A surface that sets exposed hydrophobic side chains beside carboxylates and free backbone groups poses a problem of balance: a binder must cover the former without stripping the latter of water and leaving them unpaired. The site examined here, on the NTR domain of human WAP, Kazal, immunoglobulin, Kunitz and NTR domain-containing protein 2, was of this kind.

Target sequence: CRACKPRQKLVTSFCRSDFVILGRVSELTEEPDSGRALVTVDEVLKDEKMGLKFLGQEPLEVTLLHVDWACPCPNVTVSEMPLIIMGEVDGGMAMLRPDSFVGASSARRVRKLREVMHKKTC

Starting antibody Fv: VH: EVQLVESGAEVKKPGSSVKVSCKASGGSFSESLISWVRQAPGQGLEWMGRILPLFDNLRYAQKFQGRVTITADESTSTAYMELSSLRSEDTAVYYCARRDGDYSGTYFQYWGQGTTVTVSS VL: QSALTQPASVSGSLGQSVTISCTGTSSFKLKKTYVSWYQQHPGKAPNLMIYDSTRLSGVSNRFSGSKSGNTASLTISGLQAEDEADYYCSSYKARVGYVFGGGTKLTVL

All structures and effects on binding were computed, and none was tested by experiment. Residues were numbered sequentially along each chain, and each design was made from and compared with the best so far, termed the reference.

In the starting model, heavy CDR-H2 lay against target residues E48 to L55, which ran from a loop into a short helix. Light CDR-L3 met target L38, P59 and the glutamates E27, E58 and E61.

## Design 1

The variant with heavy L52E and light Y34S was predicted to underperform the reference by far. Heavy L52 had covered target G51, F54 and L55, while light Y34 had rested on target Q57. No reliable pose emerged, so the cost of placing a carboxylate against nonpolar residues was only a plausible explanation.

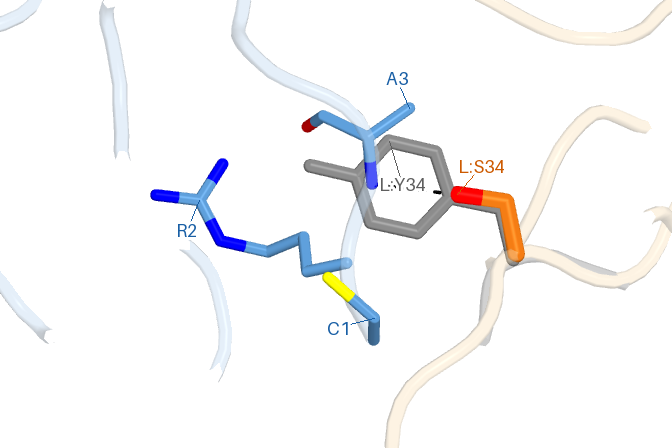
Light Y34S near target C1, R2 and A3, with the reference overlaid on the new pose (old side chain gray, new orange, target blue). Here and below, any dashes link polar atoms that lie close in one sampled model; the text goes by what most predictions agree on, which may be fewer bonds.

## Design 2

Introducing heavy E31M and light Y92H sharply decreased predicted affinity. Heavy E31 in CDR-H1 had touched target F54, and light Y92 in CDR-L3 had lain over target E58 and P59. The new side chains could not be placed with confidence, leaving their separate effects unknown.

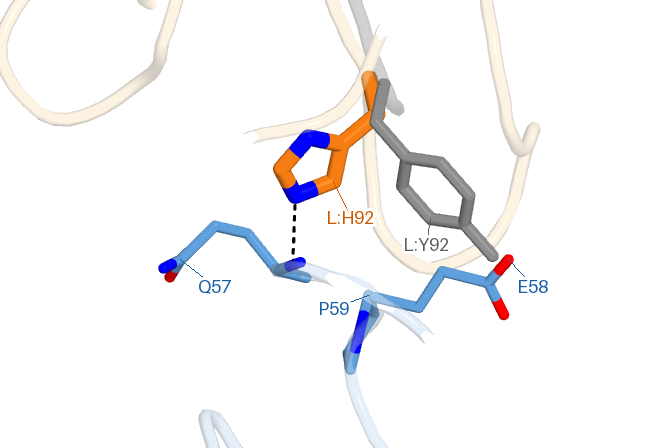
Light Y92H with target Q57, E58 and P59.

## Design 3

With heavy E31M and heavy L33F, affinity was expected to fall steeply. Besides altering the contact with target F54, this CDR-H1 pair enlarged a leucine that had only grazed target F54, L55 and E58. The ring may have crowded the interface, but no dependable pose was available to show it.

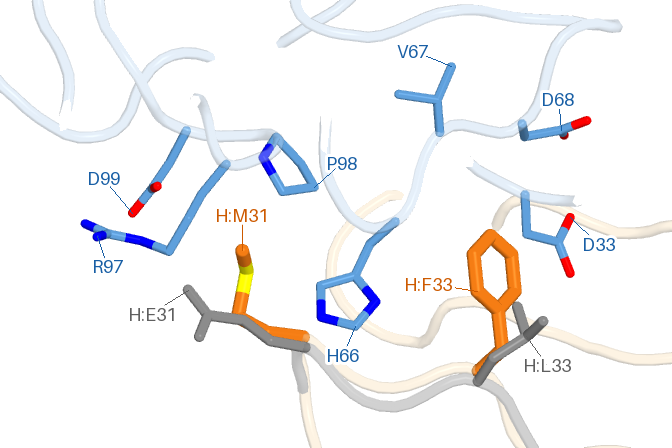
Heavy L33F and E31M near target D33, H66 and R97, with the reference overlaid.

## Design 4

In comparison to the reference, the binder carrying heavy N57L, light K32N and light Y34L showed a large loss of predicted affinity. Leucine could not reproduce the hydrogen bond from heavy N57 to the target M50 backbone. In CDR-L1, the lysine paired with target E80 and the ring against target Q57 were also removed. The resulting binding mode was uncertain.

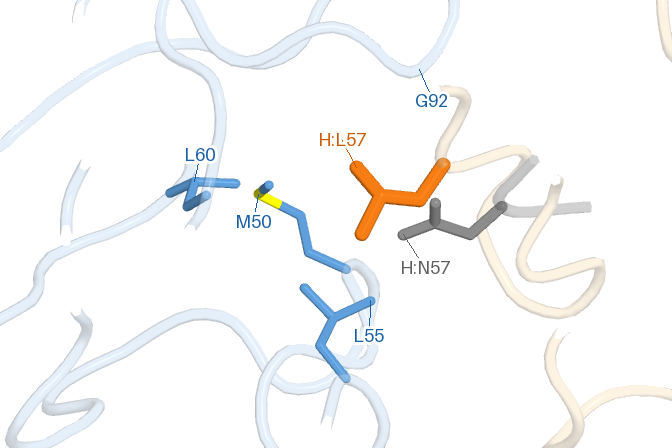
Heavy N57L with target M50, L55, L60 and G92.

## Design 5

The computed outcome of heavy F55A and light R95F was a probable loss of binding. Heavy F55 had spanned target E48 to G51, whereas alanine reached only M50. Light R95 had formed salt bridges with target E27 and E61, although close to the like charge of R36; phenylalanine instead lay against target E27, R36 and L38.

Light K32 also lost its salt bridge to target E80. New hydrogen bonds from heavy R59 and R99 to the target backbone apparently did not compensate.

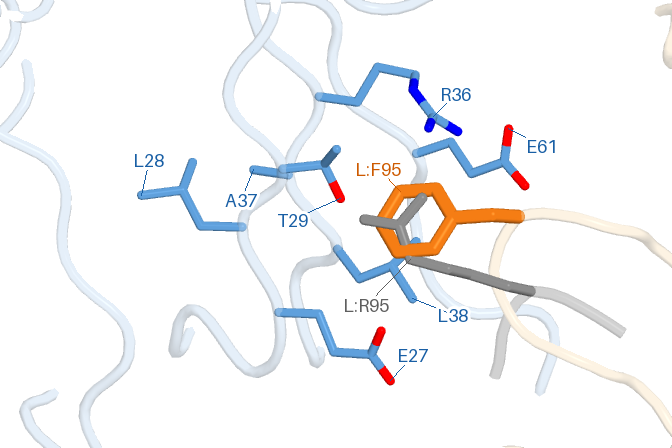
Light R95F with target E27, R36, L38 and E61.

## Design 6

Under heavy L54W and heavy G101Y, modelled binding was far worse. Both original residues, in CDR-H2 and CDR-H3 respectively, had only brushed target F54. Large aromatic rings may not have fitted there, although the pose was too uncertain to establish a clash.

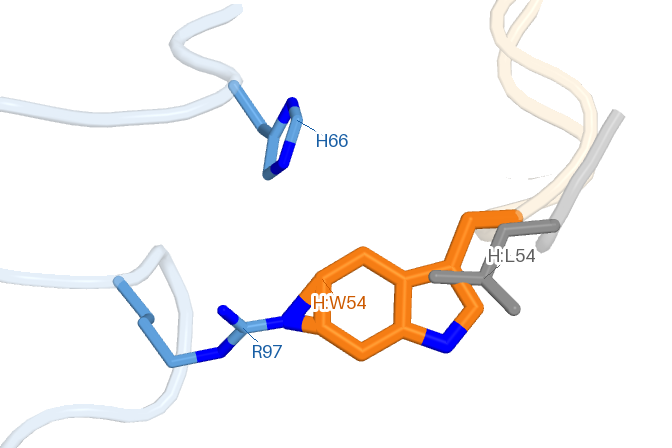
Heavy L54W near target H66 and R97, with the reference overlaid.

## Design 7

The variant with heavy L33Y, heavy G101K and light R95S fell far short of the reference in predicted binding. Two residues in marginal contact with target F54 became bulkier, and serine could not replace the salt bridges to target E27 and E61. Without a well-defined complex, the cause remained open.

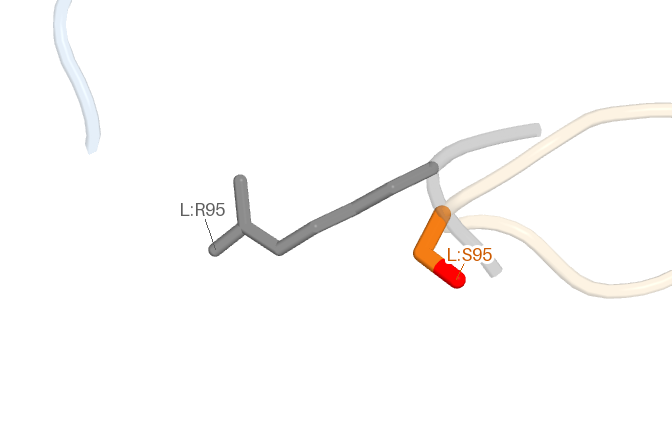
Light R95S with the reference overlaid and no target residue close enough to draw.

## Design 8

Introducing heavy E31W and heavy F55K greatly decreased computed affinity. The first put a large ring at a position touching target F54; the second replaced the ring over target E48 to G51 with a flexible cation. Repulsion from target K49 was conceivable, but the new contacts were unresolved.

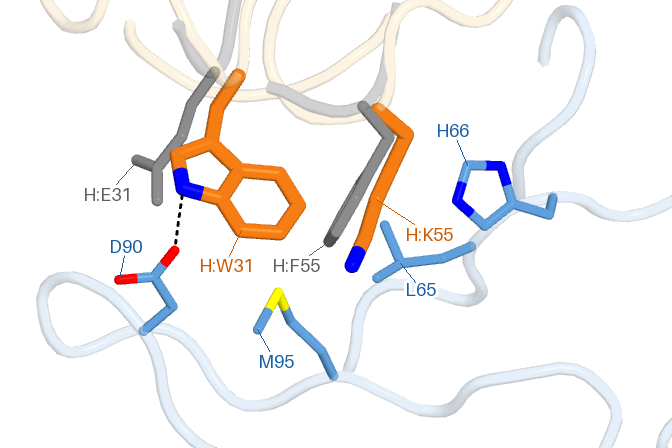
Heavy F55K and E31W near target L65, H66, D90 and M95, with the reference overlaid.

## Design 9

With light A94H and light R95F, affinity was expected to increase greatly. Light A94 had scarcely reached the target, whereas histidine lay against target L38, P59 and E61 and hydrogen-bonded to E61. Light F95 gave up the arginine's salt bridges but covered target R36, L38, E61, V62 and M93. Its backbone also bonded to target E61, as did light Y92.

Broader packing around a well-partnered carboxylate appeared to outweigh the lost ion pairs, which included heavy R50 with target E58 and light K32 with target E80. Light R95F had brought no overall gain in design 5, so its value may have depended on context. This design replaced the starting Fv as the reference.

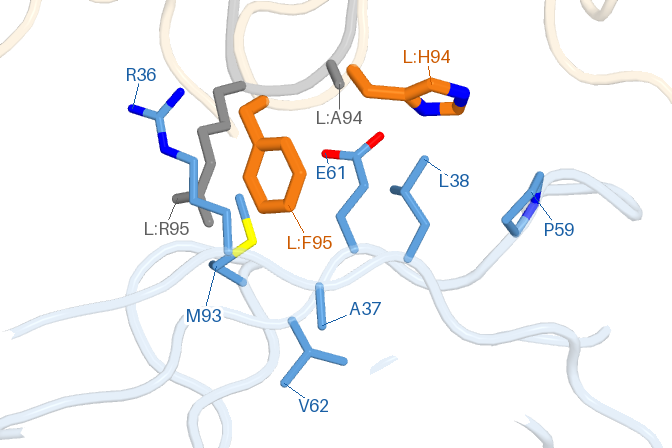
Light R95F and A94H with target R36, L38, P59, E61 and M93, the preceding reference overlaid.

## Design 10

Compared with the reference, the binder carrying heavy L54I and heavy T106Y showed a slight gain in predicted affinity. Isoleucine preserved the leucine's contact with target F54. In CDR-H3, tyrosine reached target E58 where threonine had made no lasting contact, and heavy S104 gained a hydrogen bond to the target Q57 backbone. These additions plausibly explained the gain, and both substitutions were carried forward.

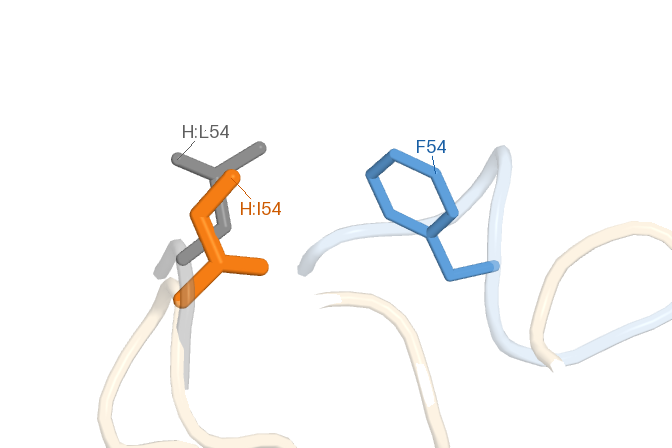
Heavy L54I with target F54.

## Design 11

The predicted outcome of heavy D56G and heavy D100N was no real change in binding. Neither position steadily touched the target before or after. Heavy G105 and Y106 gained hydrogen bonds to the target backbone, perhaps offset by reduced packing at heavy L52 and F55. The reference was retained.

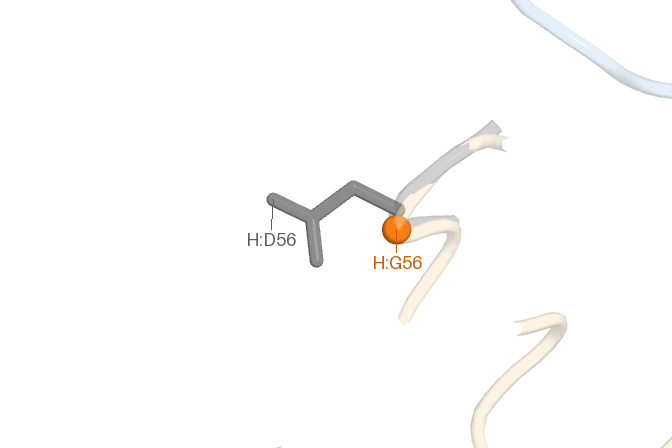
Heavy D56G, with no target residue close enough to draw.

## Design 12

Under heavy F55Y and heavy S104G, modelled binding was essentially unaffected. Tyrosine covered the same target residues as phenylalanine, E48 to G51 and F54, suggesting that its hydroxyl added little. Glycine lost the serine's bond to target Q57, while heavy L58 and Y106 gained hydrogen bonds to target G92 and E58, respectively. Neither substitution was kept.

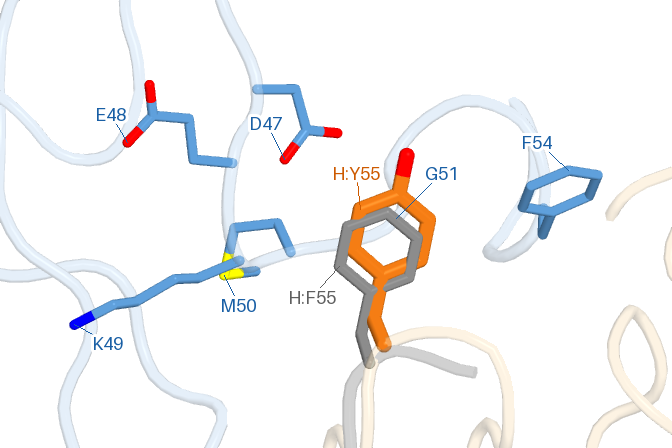
Heavy F55Y with target D47 to G51 and F54.

## Design 13

The variant with heavy Y106S and light H94A was predicted to underperform the reference severely. Serine exchanged the tyrosine's packing against target E58 for a hydrogen bond. Alanine still touched target L38 but lost P59 and E61, and neighbouring light F95 withdrew from target M93. This suggested that the histidine helped seat CDR-L3, although the heavy substitution could have contributed.

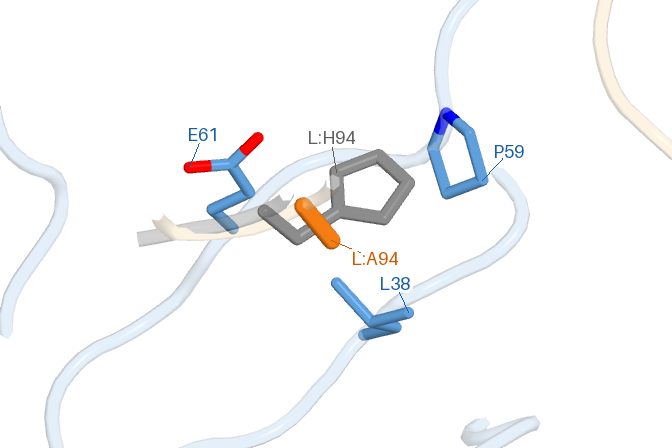
Light H94A with target L38, P59 and E61.

## Design 14

Introducing heavy L52S and light F95R strongly decreased predicted affinity. Both replaced hydrophobic contacts with polar side chains, one over target F54 and L55, the other across the target strands bearing L38, V62 and M93. Loss of that cover was a likely cause, though the model gave no trustworthy arrangement.

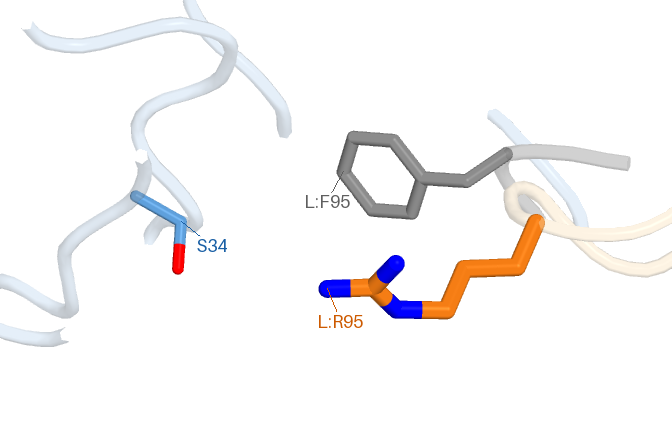
Light F95R near target S34, with the reference overlaid.

## Design 15

With heavy R50V, heavy L52W and light H94Y, affinity was expected to drop sharply. Heavy R50 had by then only skimmed target L55, but the other two substitutions enlarged residues already fitted against target F54 and E61, respectively. Overcrowding was possible; the pose was too poorly defined to tell.

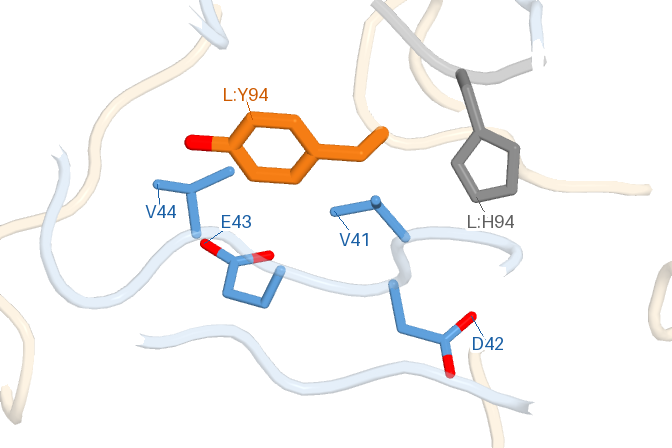
Light H94Y near target V41 to V44, with the reference overlaid.

## Design 16

Relative to the reference, the binder carrying light T54N and light H94A showed a large loss of computed affinity. Light position 54, in CDR-L2, made no steady contact in either form. Alanine touched target E61 but lost the hydrogen bond to it and the packing on L38 and P59, while several heavy chain contacts shifted. Together with design 13, this pointed to the histidine as important.

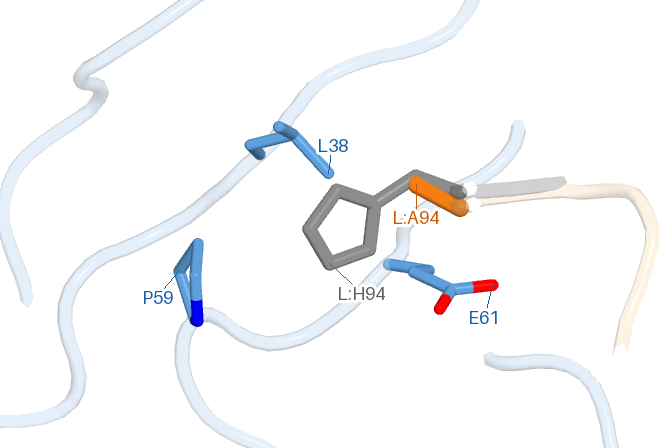
Light H94A beside target L38, P59 and E61.

## Design 17

The predicted outcome of heavy F55A, D100N and D102Q was a slight gain in binding. Alanine kept only target M50 from the ring's broad footprint, and neither CDR-H3 position steadily touched the target before or after. Heavy G105 and Y106, however, gained hydrogen bonds to the backbone of target G56 and E58, respectively, as heavy S104 lost its bond to target Q57.

Removing two negative charges may have helped CDR-H3 settle near an acidic surface, but no substitution was isolated. All three were kept.

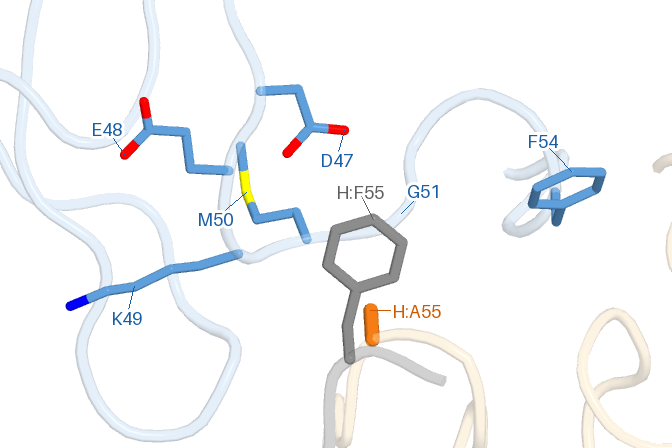
Heavy F55A with target D47 to G51 and F54.

## The resulting interface

Design 17 was the best overall, with far better predicted binding than the starting Fv. It carried heavy L54I, F55A, D100N, D102Q and T106Y, together with light A94H and R95F.

Final sequence: VH: EVQLVESGAEVKKPGSSVKVSCKASGGSFSESLISWVRQAPGQGLEWMGRILPIADNLRYAQKFQGRVTITADESTSTAYMELSSLRSEDTAVYYCARRNGQYSGYYFQYWGQGTTVTVSS VL: QSALTQPASVSGSLGQSVTISCTGTSSFKLKKTYVSWYQQHPGKAPNLMIYDSTRLSGVSNRFSGSKSGNTASLTISGLQAEDEADYYCSSYKHFVGYVFGGGTKLTVL

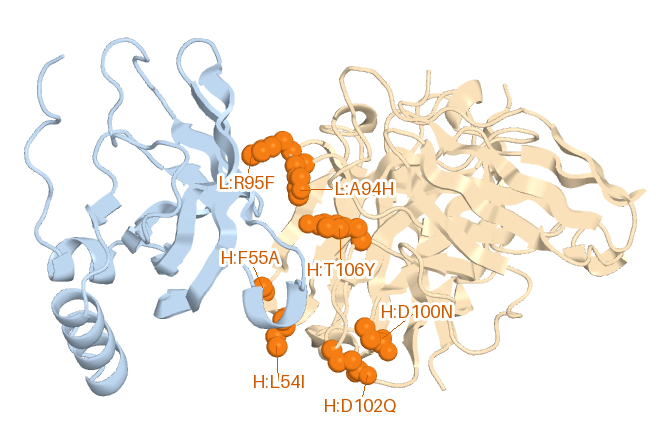
The whole final complex, with the target pale blue, the binder pale orange and side chains that differ from the start as orange spheres.

The predictions most clearly favored a CDR-L3 that combined packing with hydrogen bonds around target E61. This meant a compact polar ring at light 94 and a hydrophobic ring at light 95, over target L38, V62 and M93. Light Y92 supplied a further hydrogen bond to the carboxylate, and heavy R59 a salt bridge.

Around target F54 and L55, they favored medium-sized aliphatic residues at heavy 33, 52 and 54, with heavy N57, R99, G105 and Y106 bonding to the target backbone. Heavy 55 tolerated tyrosine or, in the final background, alanine.

The models disfavored alanine at light 94 and designs that put polar residues at heavy 52 or bulky aromatics at heavy 31, 33, 52, 54 or 101. Because substitutions were always combined, these preferences remained inferences from the pattern across designs.